# Reading an antibody interface on a bacterial toxin, round by round

The target is a toxin protein from an uncultured Thermomicrobiales bacterium.

Target sequence: MPVRNRRLILLPEAGRDVQAALHFTRERWGARQRSKYRSLLYDAMRGLIAYPELGPARDDLFPGCRSLPTGQHTVYYRITDAEIVVVRVLHRHQDAGELIRP

Starting antibody, VH and VL, each numbered sequentially along its chain: VH: EVQLVESGPALVKPTQTLTLTCSFSGFSVNGGIIRISWIRQPPGKALEWLALINLDDKYDYITYSSSLKTRLTISKDTSKSQVVLTMTNMDPVDTATYYCARLVFNTKRLALFFDLWGRGTLVTVSS VL: QPVLTQPPSASGTPGQRVTISCSGSSSNFGSLFISWYQQVPGTAPKLLIYGNSNRASGVPDRFSGSKSATSASLAISGLQSEDEADYYCAAVDSSKGLYTVFGGGTKLTVL

Folding the sequences together gives this model.
């Protein structure tokens, strides 16, 4: 059976990551750019419901990890039967190996 | 100018290995989902997807057609703006026009599709 | 692997509306996004429709796409002689990576 109704879940750290990225965008470029970047990030994460294996495997970070480059950030996630679980949303200059704890 | 150009031999003998190069230009490989697929078409027949490789990350994401995966290898050299496909043990049934095509993801429409195709290169496999 | 089935041929006269169907064999067809490609004889395929119903840039509005849970359709209104071509539906399936499946193609003849 197709798993068409997977839910998108952001873990607390991922939610904080997104809020930090949007706050930085607002301070630097204003409210309009924050809104556009929020849409960019959330549209990409929603795409994972349709294409769970869209991002490359990153089992080097933890078993089942995948990454999805999005704008200046990378969405790190895993797939369960019912969920797309976003673990972190890190800037491309951040070291995922140090910031993502197994 | 945004384009993909296939190159390789026009004639290959049975059992030989085919090597095809897709040269891409006119677009950035950063900031989005960008993949290159190889797709072939035997004369008068349907399109057949062969393989995919990503251009958007140094970490490889590769998928092969399940029926052909033991014969295919795909690789990239983004510094040369090239994707290379090799196909081993060629047979006359592999005679086809070989295309490379760019697969892109539209995040608002939640869709993957081929927005750009090369002109194709005909490969004939004959003794 | 999903199979996309198209009629092998279709025909119409100039000015008519024709439709080309694309049906899926797998239970997940309803969640797939269908794209459509036109191939004029002797040329490479060209994108017409993506995401079930969105026209690609430069494609005339007489081309349209639609999709249901079990079938997708390409419609061509105001048929013109230049529309004589092969038409392919395709989908990207994320099971075991990202596989692309093409339909068998439909040869459209303009009478």
């Amino acid at each position: 059976m197709p798993v068409r109704n997977r839910r998108l879940i952001l873990l607390p750290e991922a939610g904080r990551d997104v809020q930090a990225a949007l706050h930085f965008t607002r301070e630097r470029w204003g409210a309009r750019q924050r809104s556009k970047y929020r849409s960019l990030l959330y549209d990409a994460m929603r795409g994972l419901i349709a294409y769970p294996e869209l991002g490359p495997a990153r089992d080097d970070l933890f078993p089942g990890c995948r990454s999805l480059p999005t704008g200046q950030h990378t969405v790190y996630y895993r797939i369960t039967d019912a969920e797309i679980v976003v673990v972190r949303v890190l800037h491309r200059h951040q070291d995922a190996g140090e910031l993502i704890r197994p | 100018e945004v384009q993909l150009v296939e190159s390789g031999p026009a004639l290959v003998k049975p059992t030989q290995t085919l090597t095809l190069t897709c040269s891409f230009s006119g677009f950035s490989v950063n900031g989005g989902i960008i993949r290159i697929s190889w797709i072939r078409q035997p004369p008068g027949k349907a399109l057949e997807w062969l393989a995919l490789i990503n251009l958007d990350d140094k970490y490889d994401y590769i998928t092969y057609s399940s029926s052909l995966k033991t014969r295919l290898t795909i690789s990239k050299d983004t510094s040369k703006s090239q994707v290379v496909l090799t196909m081993t043990n060629m047979d006359p049934v592999d005679t086809a026009t070989y295309y490379c095509a760019r697969l892109v993801f539209n995040t608002k429409r939640l869709a993957l599709f081929f927005d750009l195709w090369g002109r194709g290169t005909l490969v004939t496999v004959s003794s | 692997q999903p199979v996309l089935t198209q009629p092998p041929s279709a025909s119409g006269t100039p000015g008519q509306r024709v439709t080309i169907s694309c049906s899926g064999s797998s239970s997940n067809f309803g969640s797939l996004f269908i794209s459509w490609y036109q191939q004029v004889p002797g040329t490479a395929p060209k994108l017409l429709i993506y995401g079930n119903s969105n026209r690609a840039s430069g494609v005339p509005d007489r081309f349209s796409g639609s999709k249901s849970a079990t079938s997708a359709s390409l419609a061509i209104s105001g048929l013109q002689s230049e529309d004589e071509a092969d038409y392919y539906c395709a989908a990207v399936d994320s099971s075991k990576g990202l596989y692309t499946v093409f339909g068998g193609g439909t040869k459209l003849t303009v009478l």

Everything below, shapes and effects on binding alike, was computed by modelling each complex and judging its interface; nothing was measured, and whether any of these designs really binds is unknown.

## VH CDR-H1 at Leu54 and Leu68

The first round put phenylalanine in place of VH Ile33, in CDR-H1. Compared with the incumbent, meaning the best design so far (here the starting antibody), the predicted effect was neutral, and the incumbent stayed. Ile33 had rested against the target's Leu54 and Leu68; Phe33 kept only Leu54. VH Asp57 gained contact with Pro69 and the backbone of VH Leu110 hydrogen-bonded to Tyr51, while VL Val92 let go of Tyr51. Both side chains are hydrophobic, which may be why little changed.

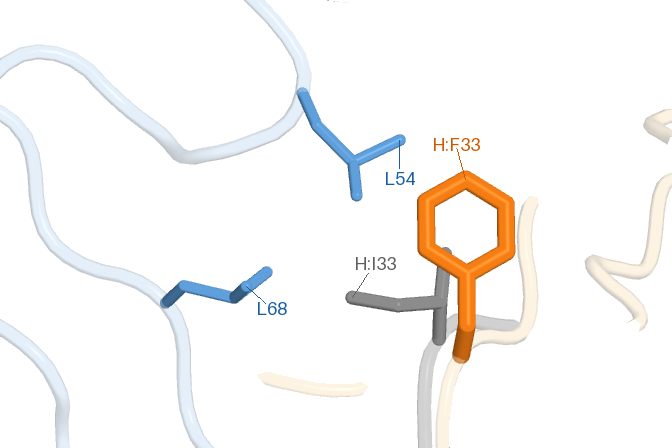
VH phenylalanine in place of Ile33 (orange, old side chain gray) beside the target's Leu54 and Leu68 (blue). In every panel, a dashed line is a polar contact in that particular model; the description keeps to bonds found in a majority of the models.

## The loop from Tyr51 to Arg58

The next round joined three substitutions: isoleucine in place of VH Leu112 (CDR-H3), and proline in place of Ser94 and arginine in place of Lys96 in VL CDR-L3. Together they were predicted to diminish binding, so the incumbent stayed. Leu112 had covered both Tyr51 and Leu54; Ile112 held only Tyr51. Pro94 still met Tyr51, but Arg96 lost the slight touch Lys96 had on Glu53. VL Val92 also left Tyr51, and VL Gly97 lost its backbone hydrogen bond to Glu53. New contacts from VH Asp56 and Asp57 to Ser67 and Pro69 probably did not make up for this.

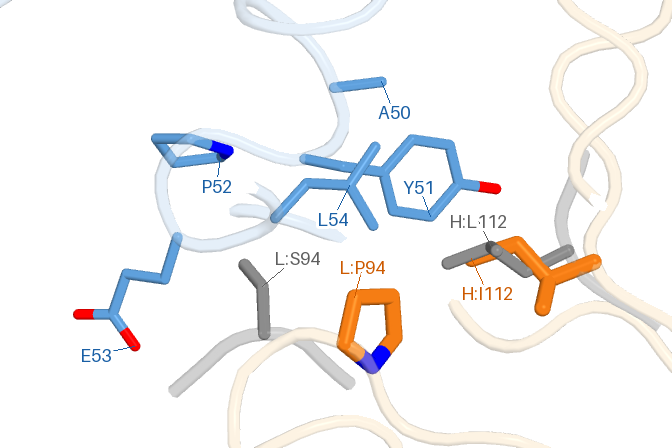
VL proline in place of Ser94 and VH isoleucine in place of Leu112, with target residues Ala50 to Leu54.

Another round placed tyrosine in place of VH Asp56 (CDR-H2), threonine in place of VL Ser94 and glycine in place of VL Ser95. The predicted effect was negative, and the incumbent was kept. Tyr56 did gain a hydrogen bond to the backbone of Leu54 and contact with Pro56 and Pro69, where Asp56 had no steady contact. Across the interface, however, Thr94 only brushed Tyr51 and its neighbors, Gly95 touched Glu53 as slightly as Ser95 had, and VL Leu98 moved from Leu54 to Tyr51. The loosened VL contacts may have cost more than the new tyrosine brought.

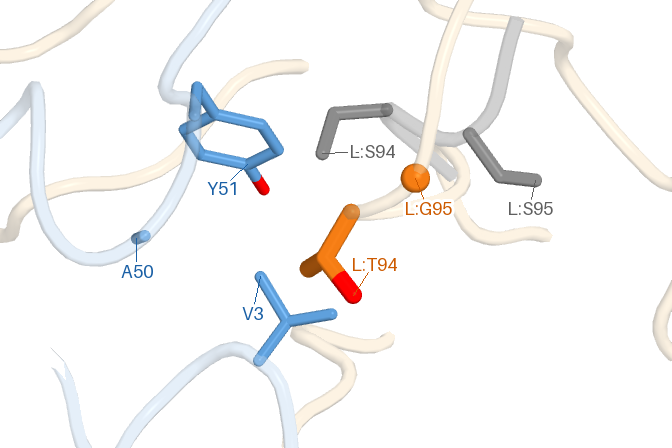
VL threonine in place of Ser94 and glycine in place of Ser95, with the old binder laid onto the new pose, near the target's Val3, Ala50 and Tyr51.

Then came glutamine in place of VH Tyr59 (CDR-H2), valine in place of VH Ala111 (CDR-H3) and tyrosine in place of VL Val92 (CDR-L3). This trio, too, was predicted to diminish binding and was not carried forward. Gln59 still lay on Pro56 and Arg58, and Val111 touched Tyr51 as lightly as Ala111 had, but Tyr92 met Tyr51 less fully than Val92. Elsewhere, VH Thr107 left Asp43, VH Leu112 left Leu54 and VL Phe33 left Tyr51. That loss of hydrophobic cover is a likely reason, though not one that can be pinned on a single substitution.

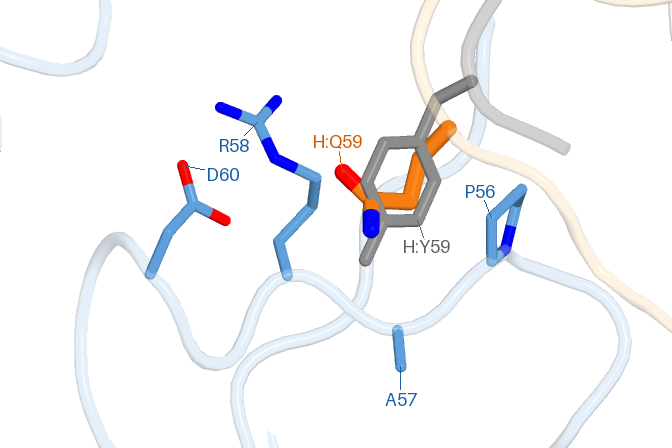
VH glutamine in place of Tyr59, near the target's Pro56, Ala57, Arg58 and Asp60.

## Where both chains meet Tyr51

This round set tyrosine in place of VH Leu112, glutamate in place of VL Phe33 (CDR-L1) and alanine in place of VL Ser95. Binding was predicted to fall sharply, and the incumbent stayed. Leu112 had packed against Tyr51 and Leu54, Phe33 against Tyr51, and Ser95 had only grazed Glu53. The model could not place the new complex with confidence, so no replacement contacts can be read. The larger Tyr112 may have fitted poorly where leucine had sat, but the three changes cannot be separated.

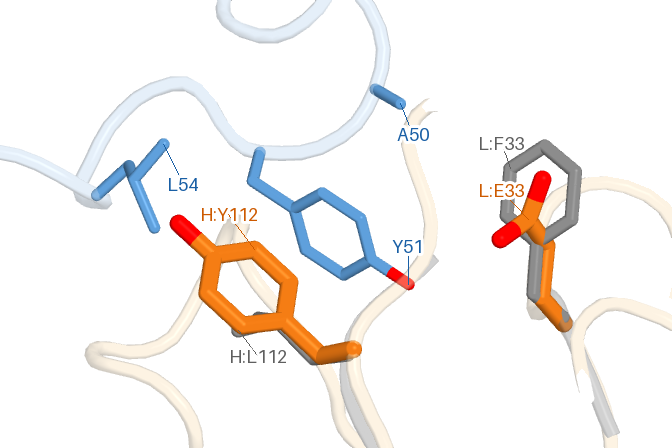
VH tyrosine in place of Leu112 and VL glutamate in place of Phe33, laid onto the earlier design's pose near Ala50, Tyr51 and Leu54.

Isoleucine in place of VH Tyr61 (CDR-H2), isoleucine in place of VL Phe33 and tryptophan in place of VL Ser94 followed. The predicted effect was strongly negative; the incumbent held. Tyr61 had hydrogen-bonded to the backbone of Glu53 and packed on Pro56, while Phe33 and Ser94 had both met Tyr51. Again no trustworthy arrangement emerged. Isoleucine's side chain cannot form the hydrogen bond Tyr61 made, which may have contributed.

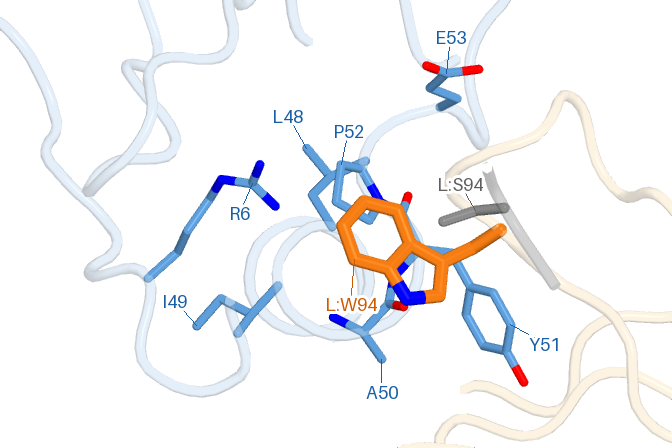
VL tryptophan in place of Ser94, laid onto the earlier design's pose among target residues Arg6 and Leu48 to Glu53.

## VL CDR-L1 along Val3 to Arg6

Here asparagine stood in place of VH Leu110 (CDR-H3), with arginine in place of both Ser27 and Ser31 in VL CDR-L1. This combination was predicted to boost binding and became the incumbent. Asn110 and Arg27 made only slight contacts, as their predecessors had. Arg31 exchanged Ser31's contact with Arg4 for one with Val3, and VL Ser94 gained a hydrogen bond to the backbone of Glu53. Arginine's greater length may help it reach Val3, but it also brought like charge close to the target's Arg6, so the contacts explain the gain only in part.

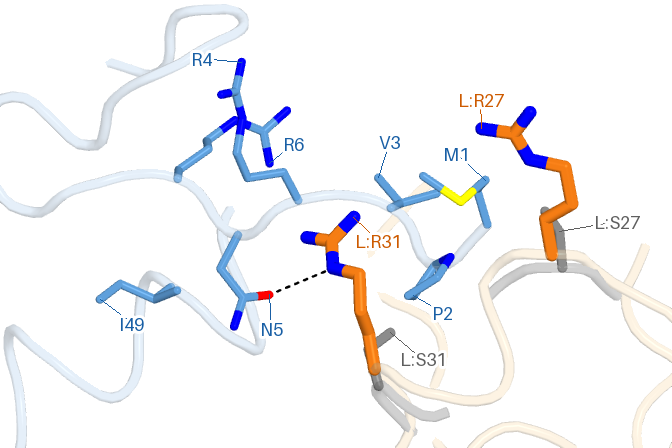
VL arginine in place of Ser27 and Ser31, near target residues Met1 to Arg6 and Ile49.

## From Glu53 across to Asp43

On that new incumbent, phenylalanine took the place of VH Tyr61, histidine of VH Leu112 and arginine of VL Leu98 (CDR-L3). Binding was predicted to drop heavily, and the incumbent remained. Tyr61 had held the backbone of Glu53 through a hydrogen bond and packed on Glu53, Gly55 and Pro56; Leu112 had covered Tyr51 and Leu54 and made a backbone hydrogen bond to Tyr51; Leu98 had packed on Leu54. No reliable pose replaced these. Phe61 keeps the aromatic ring but lacks the hydroxyl, a plausible part of the loss.

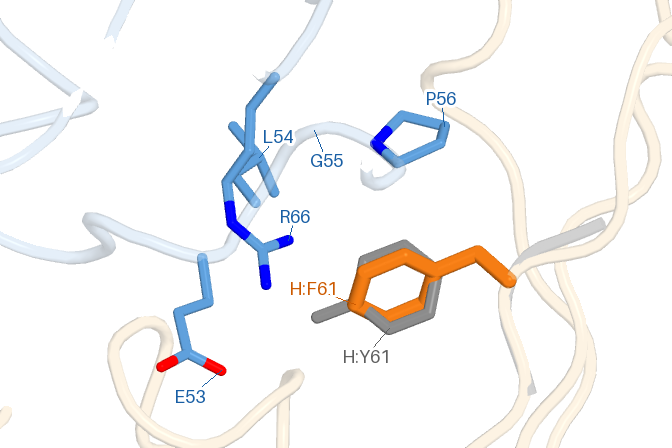
VH phenylalanine in place of Tyr61, laid onto the earlier design's pose near Glu53 to Pro56 and Arg66.

A further round tried leucine in place of VH Thr107 (CDR-H3), arginine in place of VL Phe33 and isoleucine in place of VL Leu98. The predicted effect was again strongly negative, leaving the incumbent unchanged. Thr107 had lain against Asp43 and Ala44, Phe33 against Ala50, and Leu98 against Leu54; the new complex had no dependable pose. Leucine offers Asp43 no polar group, which may matter, but the shared result hides each contribution.

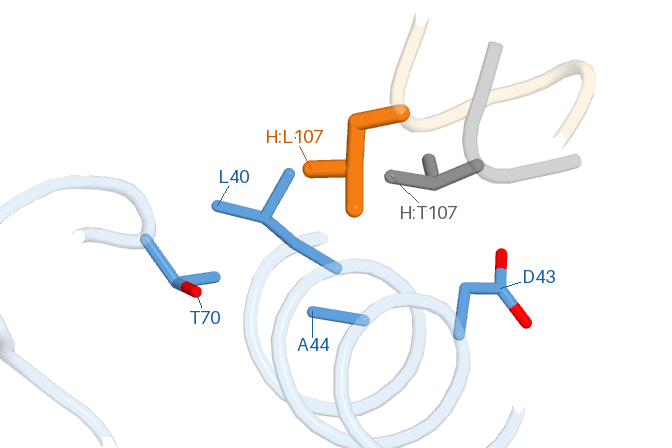
VH leucine in place of Thr107, near the target's Leu40, Asp43, Ala44 and Thr70.

Glutamate in place of VH Lys108 (CDR-H3), serine in place of VL Phe33 and arginine in place of VL Ser95 were then combined. They were predicted to diminish binding severely, and the incumbent stayed. Lys108 had only skimmed Asp43, Ser95 had only skimmed Glu53, and Phe33 had packed on Ala50. The modelled complex was too uncertain to show new contacts. Glu108 would bring negative charge toward Asp43, a possible source of repulsion.

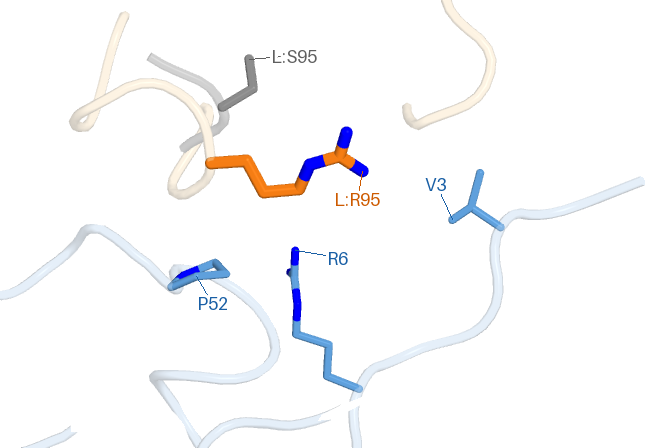
VL arginine in place of Ser95, laid onto the earlier design's pose near Val3, Arg6 and Pro52.

## CDR-H1 and CDR-L1 around Leu54 and Tyr51

This round made a single substitution, tyrosine in place of VH Arg35 (CDR-H1). It was predicted to boost binding and became the incumbent. Arg35 had hydrogen-bonded to the backbone of Leu54; Tyr35 kept such a bond and also packed on Leu54. An aromatic ring probably suits that hydrophobic neighbor better than a charged chain, and no other change shares the credit.

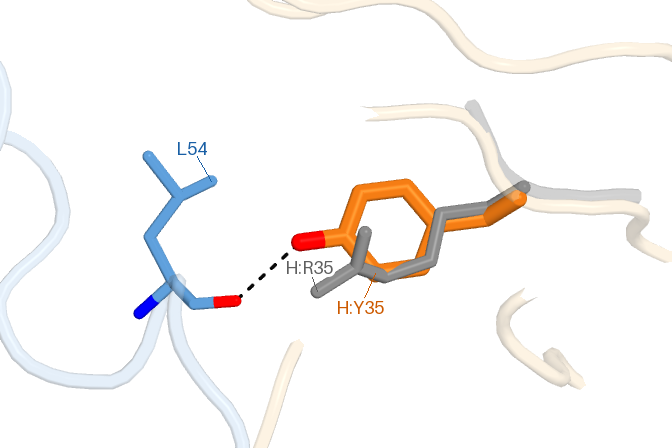
VH tyrosine in place of Arg35, beside the target's Leu54.

Next, phenylalanine replaced VH Ile33, glutamate replaced VL Phe33 and tyrosine replaced VL Asn54 (CDR-L2). The predicted effect was negative, and the incumbent stayed. VH Phe33 reached Ala44 as well as Leu54 and Leu68. VL Glu33 traded packing on Ala50 and Tyr51 for a hydrogen bond to Tyr51, and position 54 had no steady contact before or after. Meanwhile VH Thr107 left Ala44, VH Leu112 lost its backbone hydrogen bond to Tyr51 and VL Val92 left Tyr51. Thinner cover over Tyr51 is a likely factor.

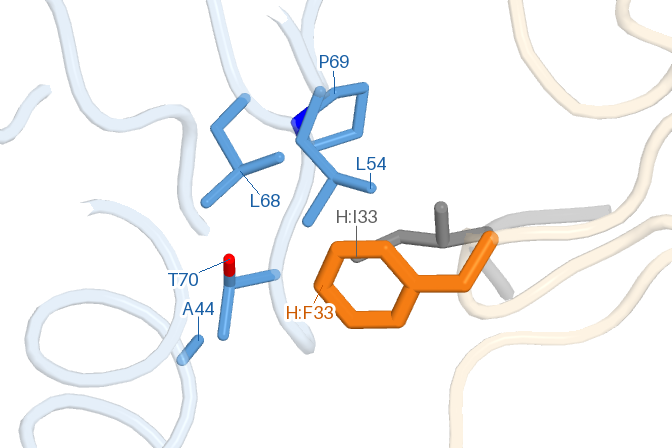
VH phenylalanine in place of Ile33, near the target's Ala44, Leu54 and Leu68 to Thr70.

## CDR-H2, CDR-L3 and the Glu53 to Arg58 stretch

Glycine in place of VH Tyr61, arginine in place of VL Ser94 and phenylalanine in place of VL Leu98 made up this round. Together they were predicted to weaken binding greatly, and the incumbent was retained. Tyr61 and Ser94 had each hydrogen-bonded to the backbone of Glu53, with Tyr61 also packing on Glu53, Gly55 and Pro56 and Ser94 on Tyr51; Leu98 had covered Leu54. No confident complex remained. Glycine has no side chain with which to replace Tyr61's contacts, a probable contributor.

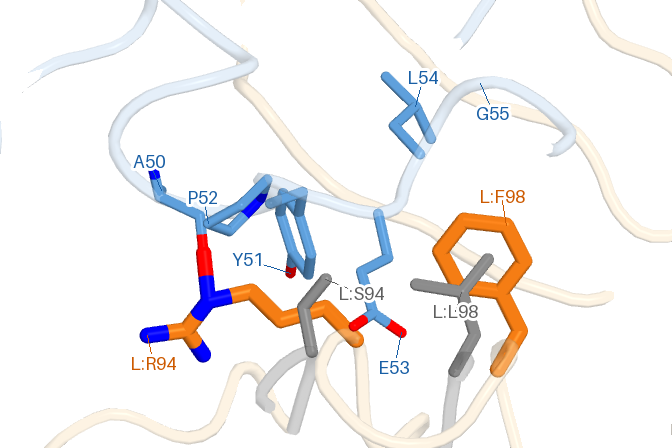
VL arginine in place of Ser94 and phenylalanine in place of Leu98, near target residues Ala50 to Gly55.

Aspartate in place of VH Lys58, threonine in place of VH Tyr59 and glutamate in place of VL Phe33 came next. The predicted effect was positive, and this design became the incumbent. Position 58 had no steady contact before or after. Thr59 kept Pro56 but gave up Tyr59's packing and hydrogen bond to Arg58. VL Glu33 hydrogen-bonded to Tyr51 and still packed on it, though it left Ala50, and VH Leu112 lost its backbone hydrogen bond to Tyr51. Glu33's polar link to Tyr51 may have helped, but the contacts do not fully explain the gain.

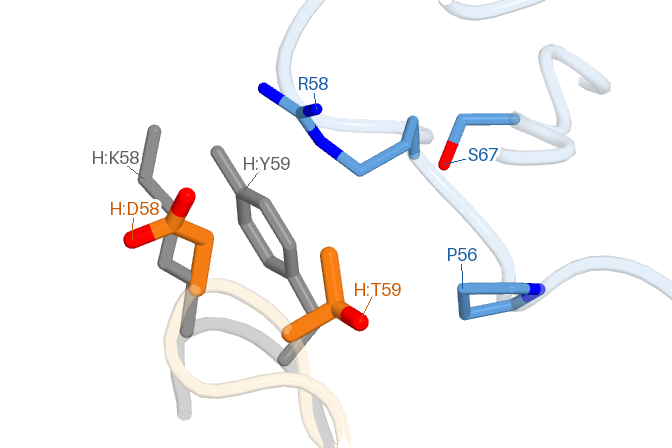
VH threonine in place of Tyr59 and aspartate in place of Lys58, near the target's Pro56, Arg58 and Ser67.

The last round brought tyrosine in place of VH Asn30 (CDR-H1), asparagine in place of VH Phe105 and isoleucine in place of VH Leu112 (both CDR-H3). Binding was predicted to fall sharply, so the incumbent stood. Asn30 had no steady contact, but Phe105 had packed on Gly47, Tyr51 and Leu54, and Leu112 on Tyr51 and Leu54. The model gave no firm pose. Polar Asn105 is a poor match for the hydrophobic contacts of Phe105, which may account for some of the loss.

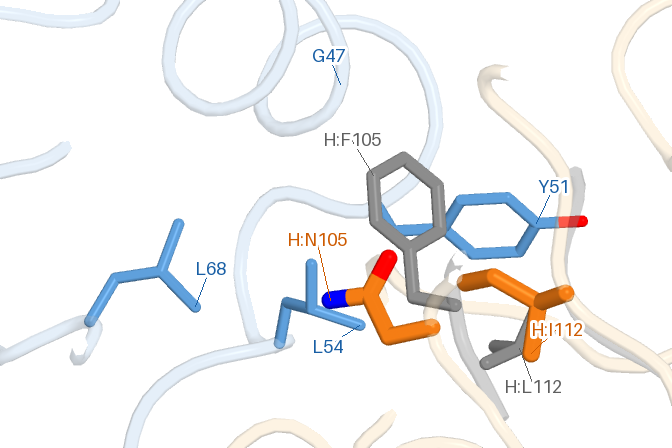
VH asparagine in place of Phe105 and isoleucine in place of Leu112, laid onto the earlier design's pose near Gly47, Tyr51, Leu54 and Leu68.

The overall best is therefore the design with VH Asp58 and Thr59 and VL Glu33, built on the earlier VH Tyr35 and Asn110 and VL Arg27 and Arg31. It is predicted to bind far better than the starting antibody, with a confident modelled interface.

Best design, VH and VL: VH: EVQLVESGPALVKPTQTLTLTCSFSGFSVNGGIIYISWIRQPPGKALEWLALINLDDDTDYITYSSSLKTRLTISKDTSKSQVVLTMTNMDPVDTATYYCARLVFNTKRNALFFDLWGRGTLVTVSS VL: QPVLTQPPSASGTPGQRVTISCSGSSRNFGRLEISWYQQVPGTAPKLLIYGNSNRASGVPDRFSGSKSATSASLAISGLQSEDEADYYCAAVDSSKGLYTVFGGGTKLTVL

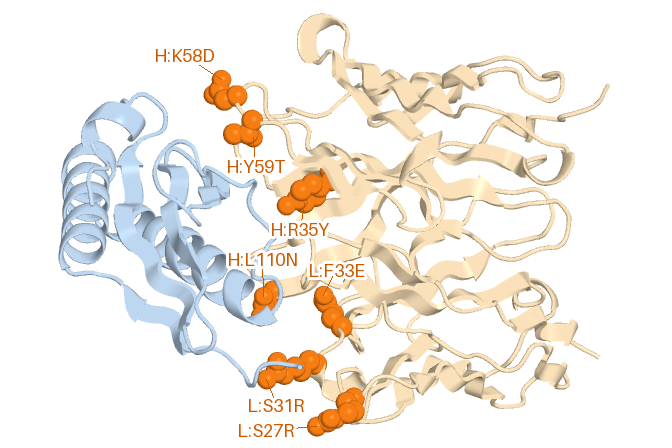
The whole final complex, target pale blue and binder pale orange, with side chains that differ from the start as orange spheres.

## What this target wants from a binder

The predictions favor a hydrophobic center on the target's Tyr51 and Leu54, covered by VH Phe105 and Leu112 with VL Val92 and Leu98. Every round that altered Leu112 or Leu98 was predicted to do worse, even with other hydrophobic side chains, though always in company with other changes. The clearest single lesson is VH 35, where tyrosine, tested alone, improved on arginine by adding packing to a hydrogen bond. At VH 33, isoleucine and phenylalanine looked interchangeable when tested alone.

Around that center, the predictions favor side chains that hydrogen-bond to the backbone of Glu53: VH Tyr61 and VL Ser94. No replacement tried at either position did well, so keeping both is the safer choice. VH 59 seems to need only modest contact with Pro56, since threonine was accepted there in a successful group. VL Arg31 fits beside Val3, although its closeness to Arg6 leaves some doubt.

VL 33 calls for caution: glutamate appeared in both failed and successful groups, so its value seems to depend on its partners. The predictions advise against a polar side chain at VH 105, leucine at VH 107 and negative charge at VH 108 near Asp43, but each was tried only once and alongside other changes, so each deserves a test of its own.